The target was a PadR family transcriptional regulator from the Terrabacteria group.

Target sequence: MAKLSPYETGELTDSIFFTLLVLIEPIHGYMIMQKVAEITNNSVIIGPATMYTTLGKMVGAGWIEEKEVDNSKKEYHITPKGEEILNRNLQQRQFLVDVAKRFLGGDLNG

Starting binder sequence: QLPRVTVEEFKEAQDYLDVSDKEAVAAMAEASDLLELLQQAGEGASPESKELVQRAMSRFYVLIQERRRAKRQQ

Predicted starting complex, target first:
């Protein structure tokens, strides 16, 4: 049985999550890769092919917009829908952390 | 008649890539994958491998320049 994609469920992979996060500020395509590596201390590295394929899918999902600037250069920026998806995933990840801390903090049960 | 292109020129051209342009995305993806393999091979890379990467980068670069010219004429 085929697994639903992040664009169908709204459940983000780490790569998509951090890509949306850096696009809170408008950024040219190539700089997105550099920014994601920077803010994650190189724990998330996205190659150019994967990055542009992902950007295309995010534009198609309405999570980001592509805008022409500076004589046809492309700039990307999160949309309100993208912000909504990002915030939902942040809350889901915080819930996971909160639940895990209860179990790890309760290891006295043994 | 493909011009020879530096890695810097290849990287810069990516900023002009329209993500809905599936042909351009595919050309970029091919060049990027080949360039990564070439860089992993380092000094051991064959002349044939270097020329293959150069052609892939040049093909992408030319495609982007053609897209940009077409937009200026609209």
């Amino acid at each position: 049985m085929a697994k639903l994609s992040p664009y169908e469920t709204g459940e983000l992979t780490d790569s998509i999550f951090f890509t949306l996060l850096v696009l809170i500020e408008p950024i040219h395509g190539y700089m997105i890769m550099q920014k994601v590596a920077e803010i994650t201390n190189n724990s998330v590295i996205i190659g150019p092919a994967t990055m542009y394929t992902t950007l295309g899918k995010m534009v198609g999902a309405g999570w980001i917009e592509e805008k022409e600037v500076d004589n046809s250069k492309k700039e990307y920026h999160i949309t309100p829908k993208g912000e909504e998806i990002l915030n939902r995933n942040l809350q889901q990840r915080q819930f996971l952390v909160d639940v895990a801390k209860r179990f790890l903090g309760g290891d006295l049960n043994g | 008649q493909l011009p020879r292109v530096t890695v810097e020129e290849f990287k810069e051209a990516q900023d002009y890539l329209d993500v809905s342009d599936k042909e351009a995305v595919a050309a970029m993806a091919e060049a990027s994958d080949l360039l990564e393999l070439l860089q992993q091979a380092g000094e051991g890379a064959s002349p044939e491998s270097k020329e293959l990467v150069q052609r892939a980068m040049s093909r992408f670069y030319v495609l982007i320049q053609e897209r940009r010219r077409a937009k200026r004429q609209q």

Every structure and every outcome discussed here was computed by a model, and none was measured in an experiment.

Trial 1 took the starting design as the parent and introduced K11I/S32P. In helix 1 of the binder, K11 lay against the target's Y30; in helix 2, S32 touched the target's P48. The double mutation was flagged for a possible affinity loss, and a large one. The model found no reliable placement for the variant, so its contacts could not be read. One plausible factor is that proline tends to disrupt a helix. The parent was unchanged.

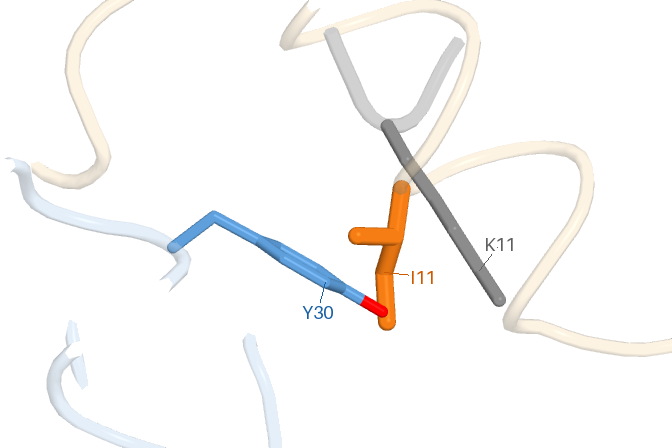
Close-up of K11I laid onto the earlier design's pose, with the old side chain in gray, the new one in orange and the target's Y30 in blue. These views use one predicted model apiece and draw its polar contacts as dashes; the discussion ignores those that don't recur across predictions.

Trial 2 tested D18S/M28L. The loop residue D18 sat near the target's E66, a like charge, and also touched K74. M28, in helix 2, contacted P48, A49 and Y52. The variant was predicted to bind the target better, and it became the parent. S18 now hydrogen-bonded to E66, L28 kept P48 and Y52 but not A49, and the backbone of Y16 gained a hydrogen bond to K74. Relief of the repulsion between D18 and E66 probably contributed, although the two mutations were not separated.

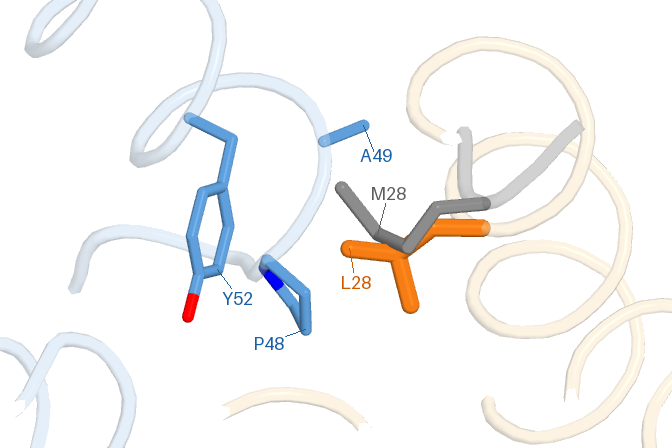
Close-up of M28L beside the target's P48, A49 and Y52.

Trial 3 combined L17Y/S32H/K71R. L17, in the loop after helix 1, rested on the target's Y52, S32 touched P48, and K71 in helix 3 formed a salt bridge with E68. The variant looked like a far worse binder than the parent in the prediction, and it was dropped. No dependable pose emerged. Since arginine keeps the positive charge of lysine, loss of charge at position 71 is an unlikely explanation; the larger side chains at 17 and 32 may have fitted poorly.

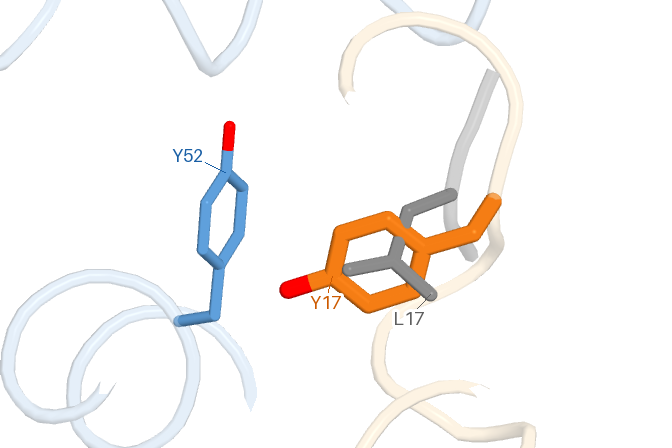
Close-up of L17Y beside the target's Y52.

Trial 4 made S18M/S32D. S18 supplied the hydrogen bond to the target's E66, and S32 again lay against P48. Predicted binding was far worse than that of the parent, which was retained. The interface could not be modelled with confidence. Methionine cannot replace serine's hydrogen bond to E66, and aspartate puts a charge beside a nonpolar proline; either change may have hurt.

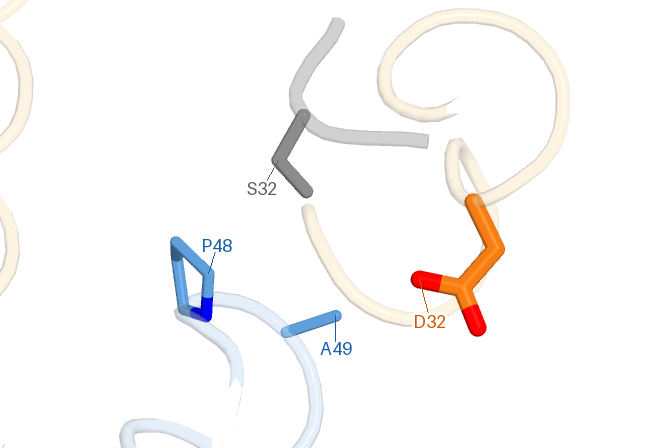
Close-up of S32D laid onto the earlier design's pose, near the target's P48 and A49.

Trial 5 paired L17N with R68E. L17 still covered Y52, while R68, in helix 3, was only marginally in contact with the target's N71. With both mutations in the sequence, affinity was expected to be much lower, and the parent stood. The variant's position on the target was left unresolved. Exchanging a nonpolar side chain for a polar one against the Y52 ring is a likely part of the cause, but the charge reversal at 68 cannot be excluded.

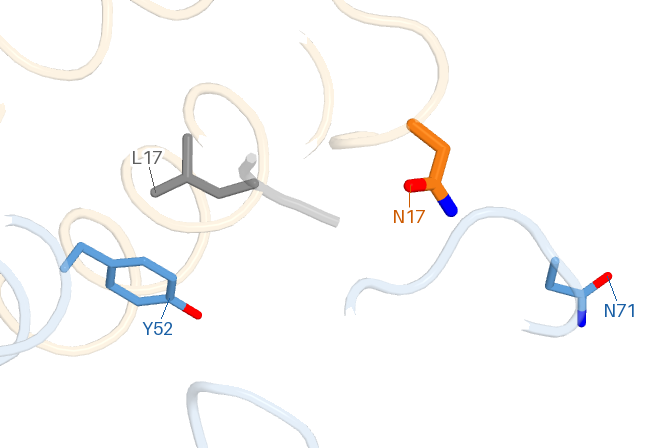
Close-up of L17N laid onto the earlier design's pose, with the target's Y52 and N71.

Trial 6 introduced Y16M/L28M. Y16, in helix 1, touched the target's S72 and K73 and hydrogen-bonded to K74 through its backbone; L28 contacted P48 and Y52. The effect on predicted binding was strongly negative, and the parent was kept. No trustworthy complex was obtained. Because the starting design had carried M28 in a readable interface, the loss of the tyrosine ring at 16 is the likelier suspect.

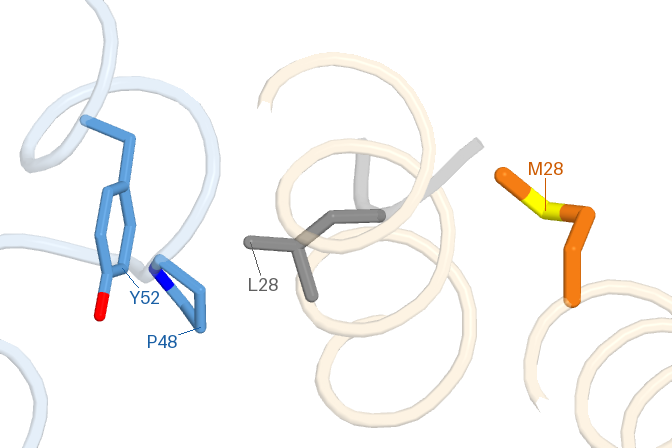
Close-up of L28M laid onto the earlier design's pose, near the target's P48 and Y52.

Trial 7 changed adjacent loop residues, S18Y/V19L. S18 hydrogen-bonded to E66. V19 contacted the target's L55, G56 and Y76, and its backbone hydrogen-bonded to E66. The pair was flagged for a possible affinity loss, again large, and was not carried forward. Y18 bonded to E68 instead of E66 and touched K74; L19 kept all of V19's contacts and added Y52 and E66. Only the backbone bond from Y16 to K74 disappeared. These contacts do not explain so large a predicted drop.

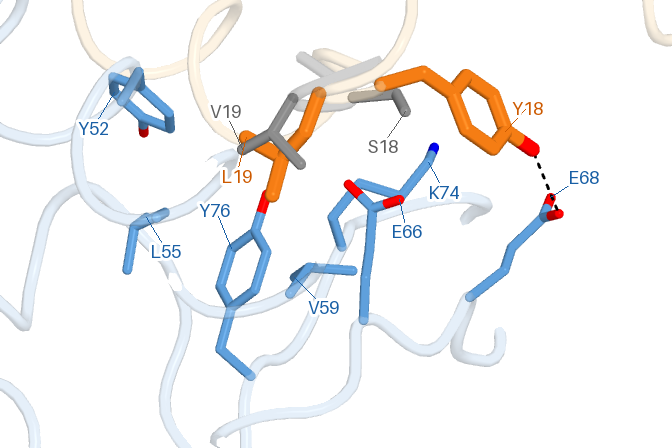
Close-up of V19L and S18Y among the target's Y52, L55, V59, E66, E68, K74 and Y76.

Trial 8 made E12S/L17Y. E12, in helix 1, had no lasting contact with the target, whereas L17 lay on Y52. The variant was predicted to bind the target far worse, so the parent remained. Once more there was no settled pose to examine. L17Y had now appeared in two poor combinations with different partners, which suggests that a bulkier, more polar side chain is unwelcome there.

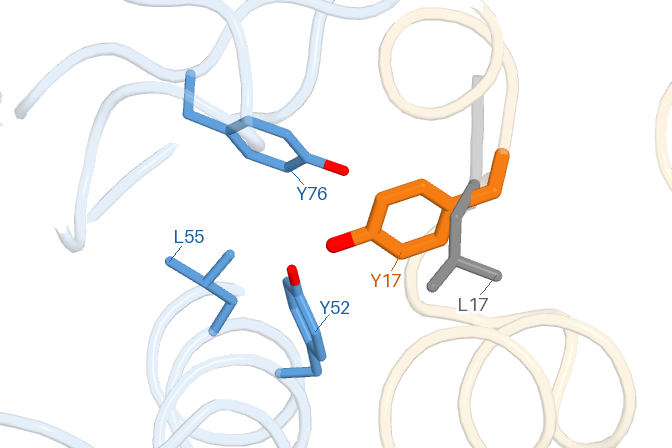
Close-up of L17Y with the target's Y52, L55 and Y76.

Trial 9 tested Q14M/D15N in helix 1. Q14 touched Y52 and hydrogen-bonded to it through its backbone. The side chain of D15 hydrogen-bonded to the backbone of Y30 and touched H28 and K73, while its backbone paired with that of K74. The variant looked like a better binder than the parent in the prediction, and it replaced the parent. M14 reached Y30 and P48 as well as Y52, and N15 retained both hydrogen bonds. E12 gained a salt bridge with K73, and the backbone of L17 a hydrogen bond to Y76. The wider nonpolar contact of methionine is a reasonable, though unisolated, explanation.

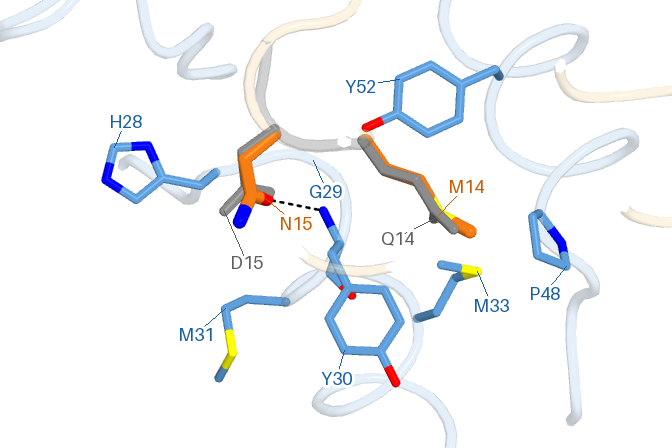
Close-up of D15N and Q14M with the target's H28, G29, Y30, M31, M33, P48 and Y52.

Trial 10 made N15S/L28I. N15 held the backbone of Y30 through its side chain, and L28 contacted P48 and Y52. Predicted binding was far worse than that of the parent, which was kept. S15 touched K73 and preserved the backbone pairing with K74 but lost the bond to Y30, and I28 had no stable contact. K11's hydrogen bond to Y30, M14's contact with P48 and Y16's backbone bond to K74 also vanished, while A29 gained A49. Serine's shorter side chain may not have reached as asparagine's did.

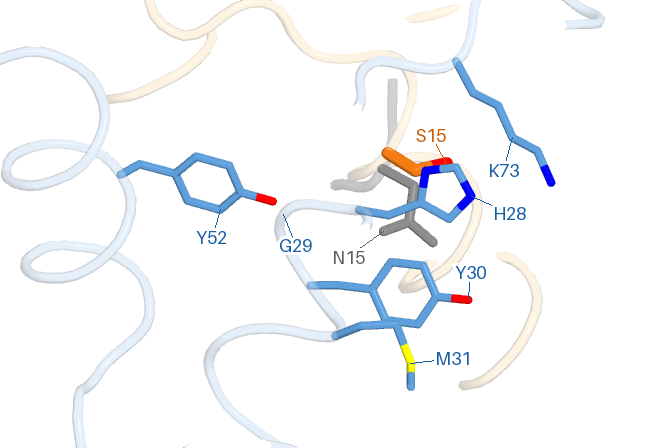
Close-up of N15S with the target's H28, G29, Y30, M31, Y52 and K73.

Trial 11 combined K11E/N15L/S18D. K11 contacted Y30 and hydrogen-bonded to it, N15 held the backbone of Y30, and S18 bonded to E66. With the three mutations in place, affinity was expected to be lower, and the parent was retained. E11 kept both interactions with Y30. L15 touched H28 and K73 but lost its side-chain bond to Y30, and D18 again faced the like charge of E66 while touching K74. E12's salt bridge and L17's backbone bond to Y76 were also lost. The losses at 15 and 18 fit the result better than the change at 11.

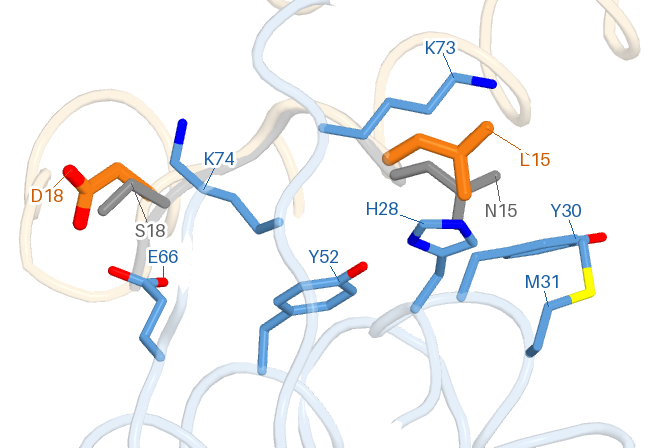
Close-up of N15L and S18D with the target's H28, Y30, M31, Y52, E66, K73 and K74.

Trial 12 made K11L/L28F. K11 bonded to Y30, and L28 lay on P48 and Y52. The effect on predicted binding was negative, and the parent stood. L11 hardly met Y30, whereas F28 kept its contacts and regained A49. M14 and S32 both lost P48, and L17 lost its backbone bond to Y76. Leucine cannot form the hydrogen bond to Y30, which may have mattered.

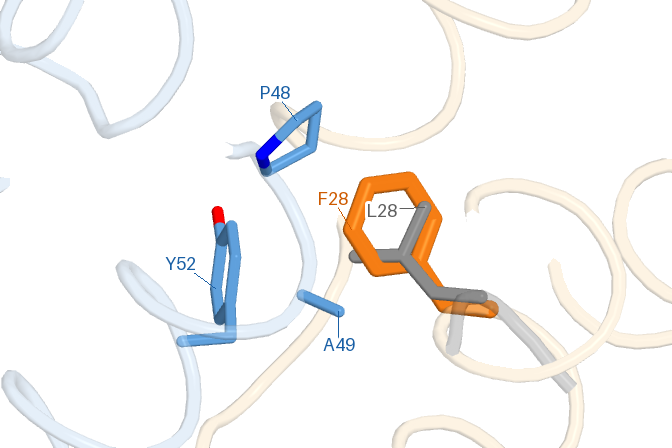
Close-up of L28F beside the target's P48, A49 and Y52.

Trial 13 replaced neighbours, Y16W/L17M. Y16 touched S72 and K73 and bonded to K74 through its backbone; L17 lay on Y52, with its own backbone bond to Y76. The pair was flagged for a possible affinity loss, a large one, and was set aside. The model did not commit to a binding position. Tryptophan is larger than tyrosine, so crowding at 16 is possible, but the data do not separate the two mutations.

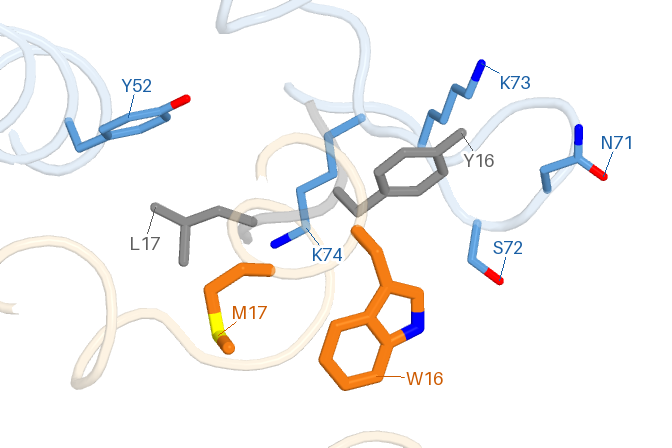
Close-up of Y16W and L17M with the target's Y52, N71, S72, K73 and K74.

Trial 14 introduced K11E/V25M/S32A. K11 contacted and hydrogen-bonded to Y30, V25 in helix 2 had no stable contact, and S32 touched P48. The variant was predicted to bind the target better, and it became the parent. E11 preserved both interactions with Y30, A32 stayed against P48, and M25 made a new contact with Y52. That added nonpolar contact is the clearest visible gain, though no variant isolated it.

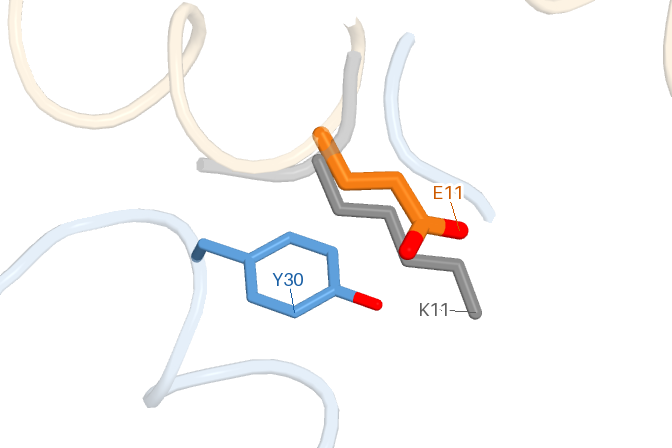
Close-up of K11E beside the target's Y30.

Trial 15 made R4H/L38V. Neither R4, in a loop, nor L38, in helix 2, had a stable contact with the target. The variant looked like neither a better nor a worse binder than the parent in the prediction, and the parent was kept. H4 and V38 made no stable contact either, which agrees with the absence of an effect.

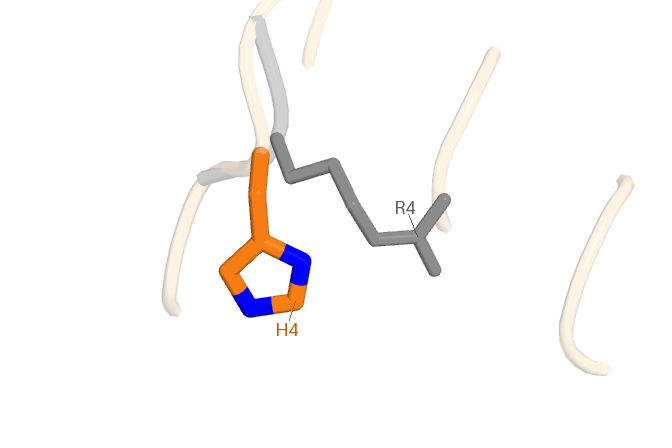
Close-up of R4H, where no target residue is close enough to be drawn.

Trial 16 tested N15R/R68T. N15 bonded to the backbone of Y30, touched K73 and paired with K74 through its backbone; R68 just reached N71. Predicted binding was far worse than that of the parent, which was retained. No credible pose was found. Arginine would bring a positive charge towards K73 and K74, so repulsion is a likely contributor.

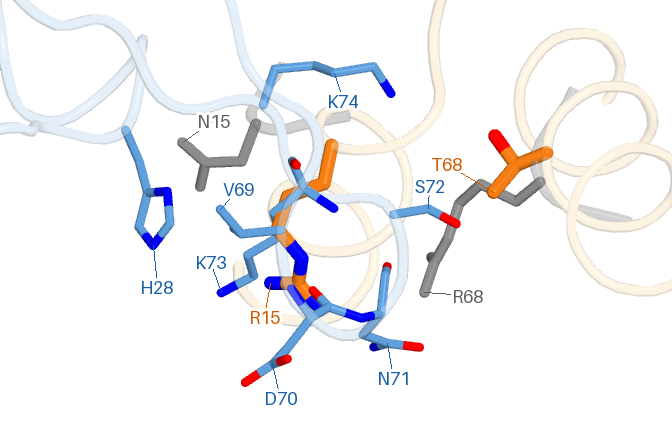
Close-up of N15R and R68T laid onto the earlier design's pose, with the target's H28, V69, D70, N71, S72, K73 and K74.

The best design was therefore the K11E/V25M/S32A variant of trial 14, predicted to be a far better binder than the starting design.

Final binder sequence: QLPRVTVEEFEEAMNYLSVSDKEAMAALAEAADLLELLQQAGEGASPESKELVQRAMSRFYVLIQERRRAKRQQ

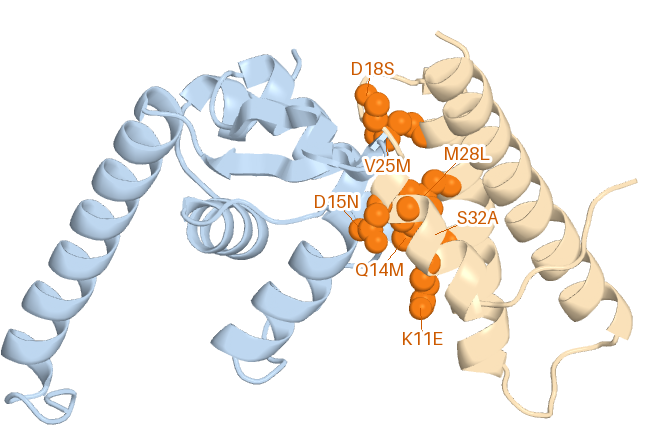
The whole final complex, with the target in pale blue, the binder in pale orange and the side chains that differ from the start as orange spheres.

Taken together, the predictions favored a binder that met this target with helix 1 and the loop after it, supported by helix 2. Position 11 called for a side chain able to hydrogen-bond to Y30: lysine and glutamate both did so, while isoleucine and leucine appeared only in poorer variants. Methionine at 14 suited the nonpolar patch of Y30, P48 and Y52. Position 15 favored asparagine, which held the backbone of Y30; serine, leucine and arginine all occurred in losing combinations. Tyrosine at 16 and leucine at 17 were best left alone, since every combination that altered either was predicted to be far worse. At 18, a small, uncharged hydrogen-bonding residue suited E66 better than aspartate appeared to, and valine at 19 filled the pocket-side contacts with L55, G56 and Y76 adequately.

In helix 2, leucine at 28 and methionine at 25 served Y52, and position 32, against P48, accepted serine or alanine but not, in the combinations tried, proline, histidine or aspartate. K71 was worth keeping for its salt bridge with E68. The features to avoid were negative charge facing E66, added positive charge near K73 and K74, and polar replacements over Y52. Most of these lessons rest on mutations made together, so each remains an inference until the changes are tested singly.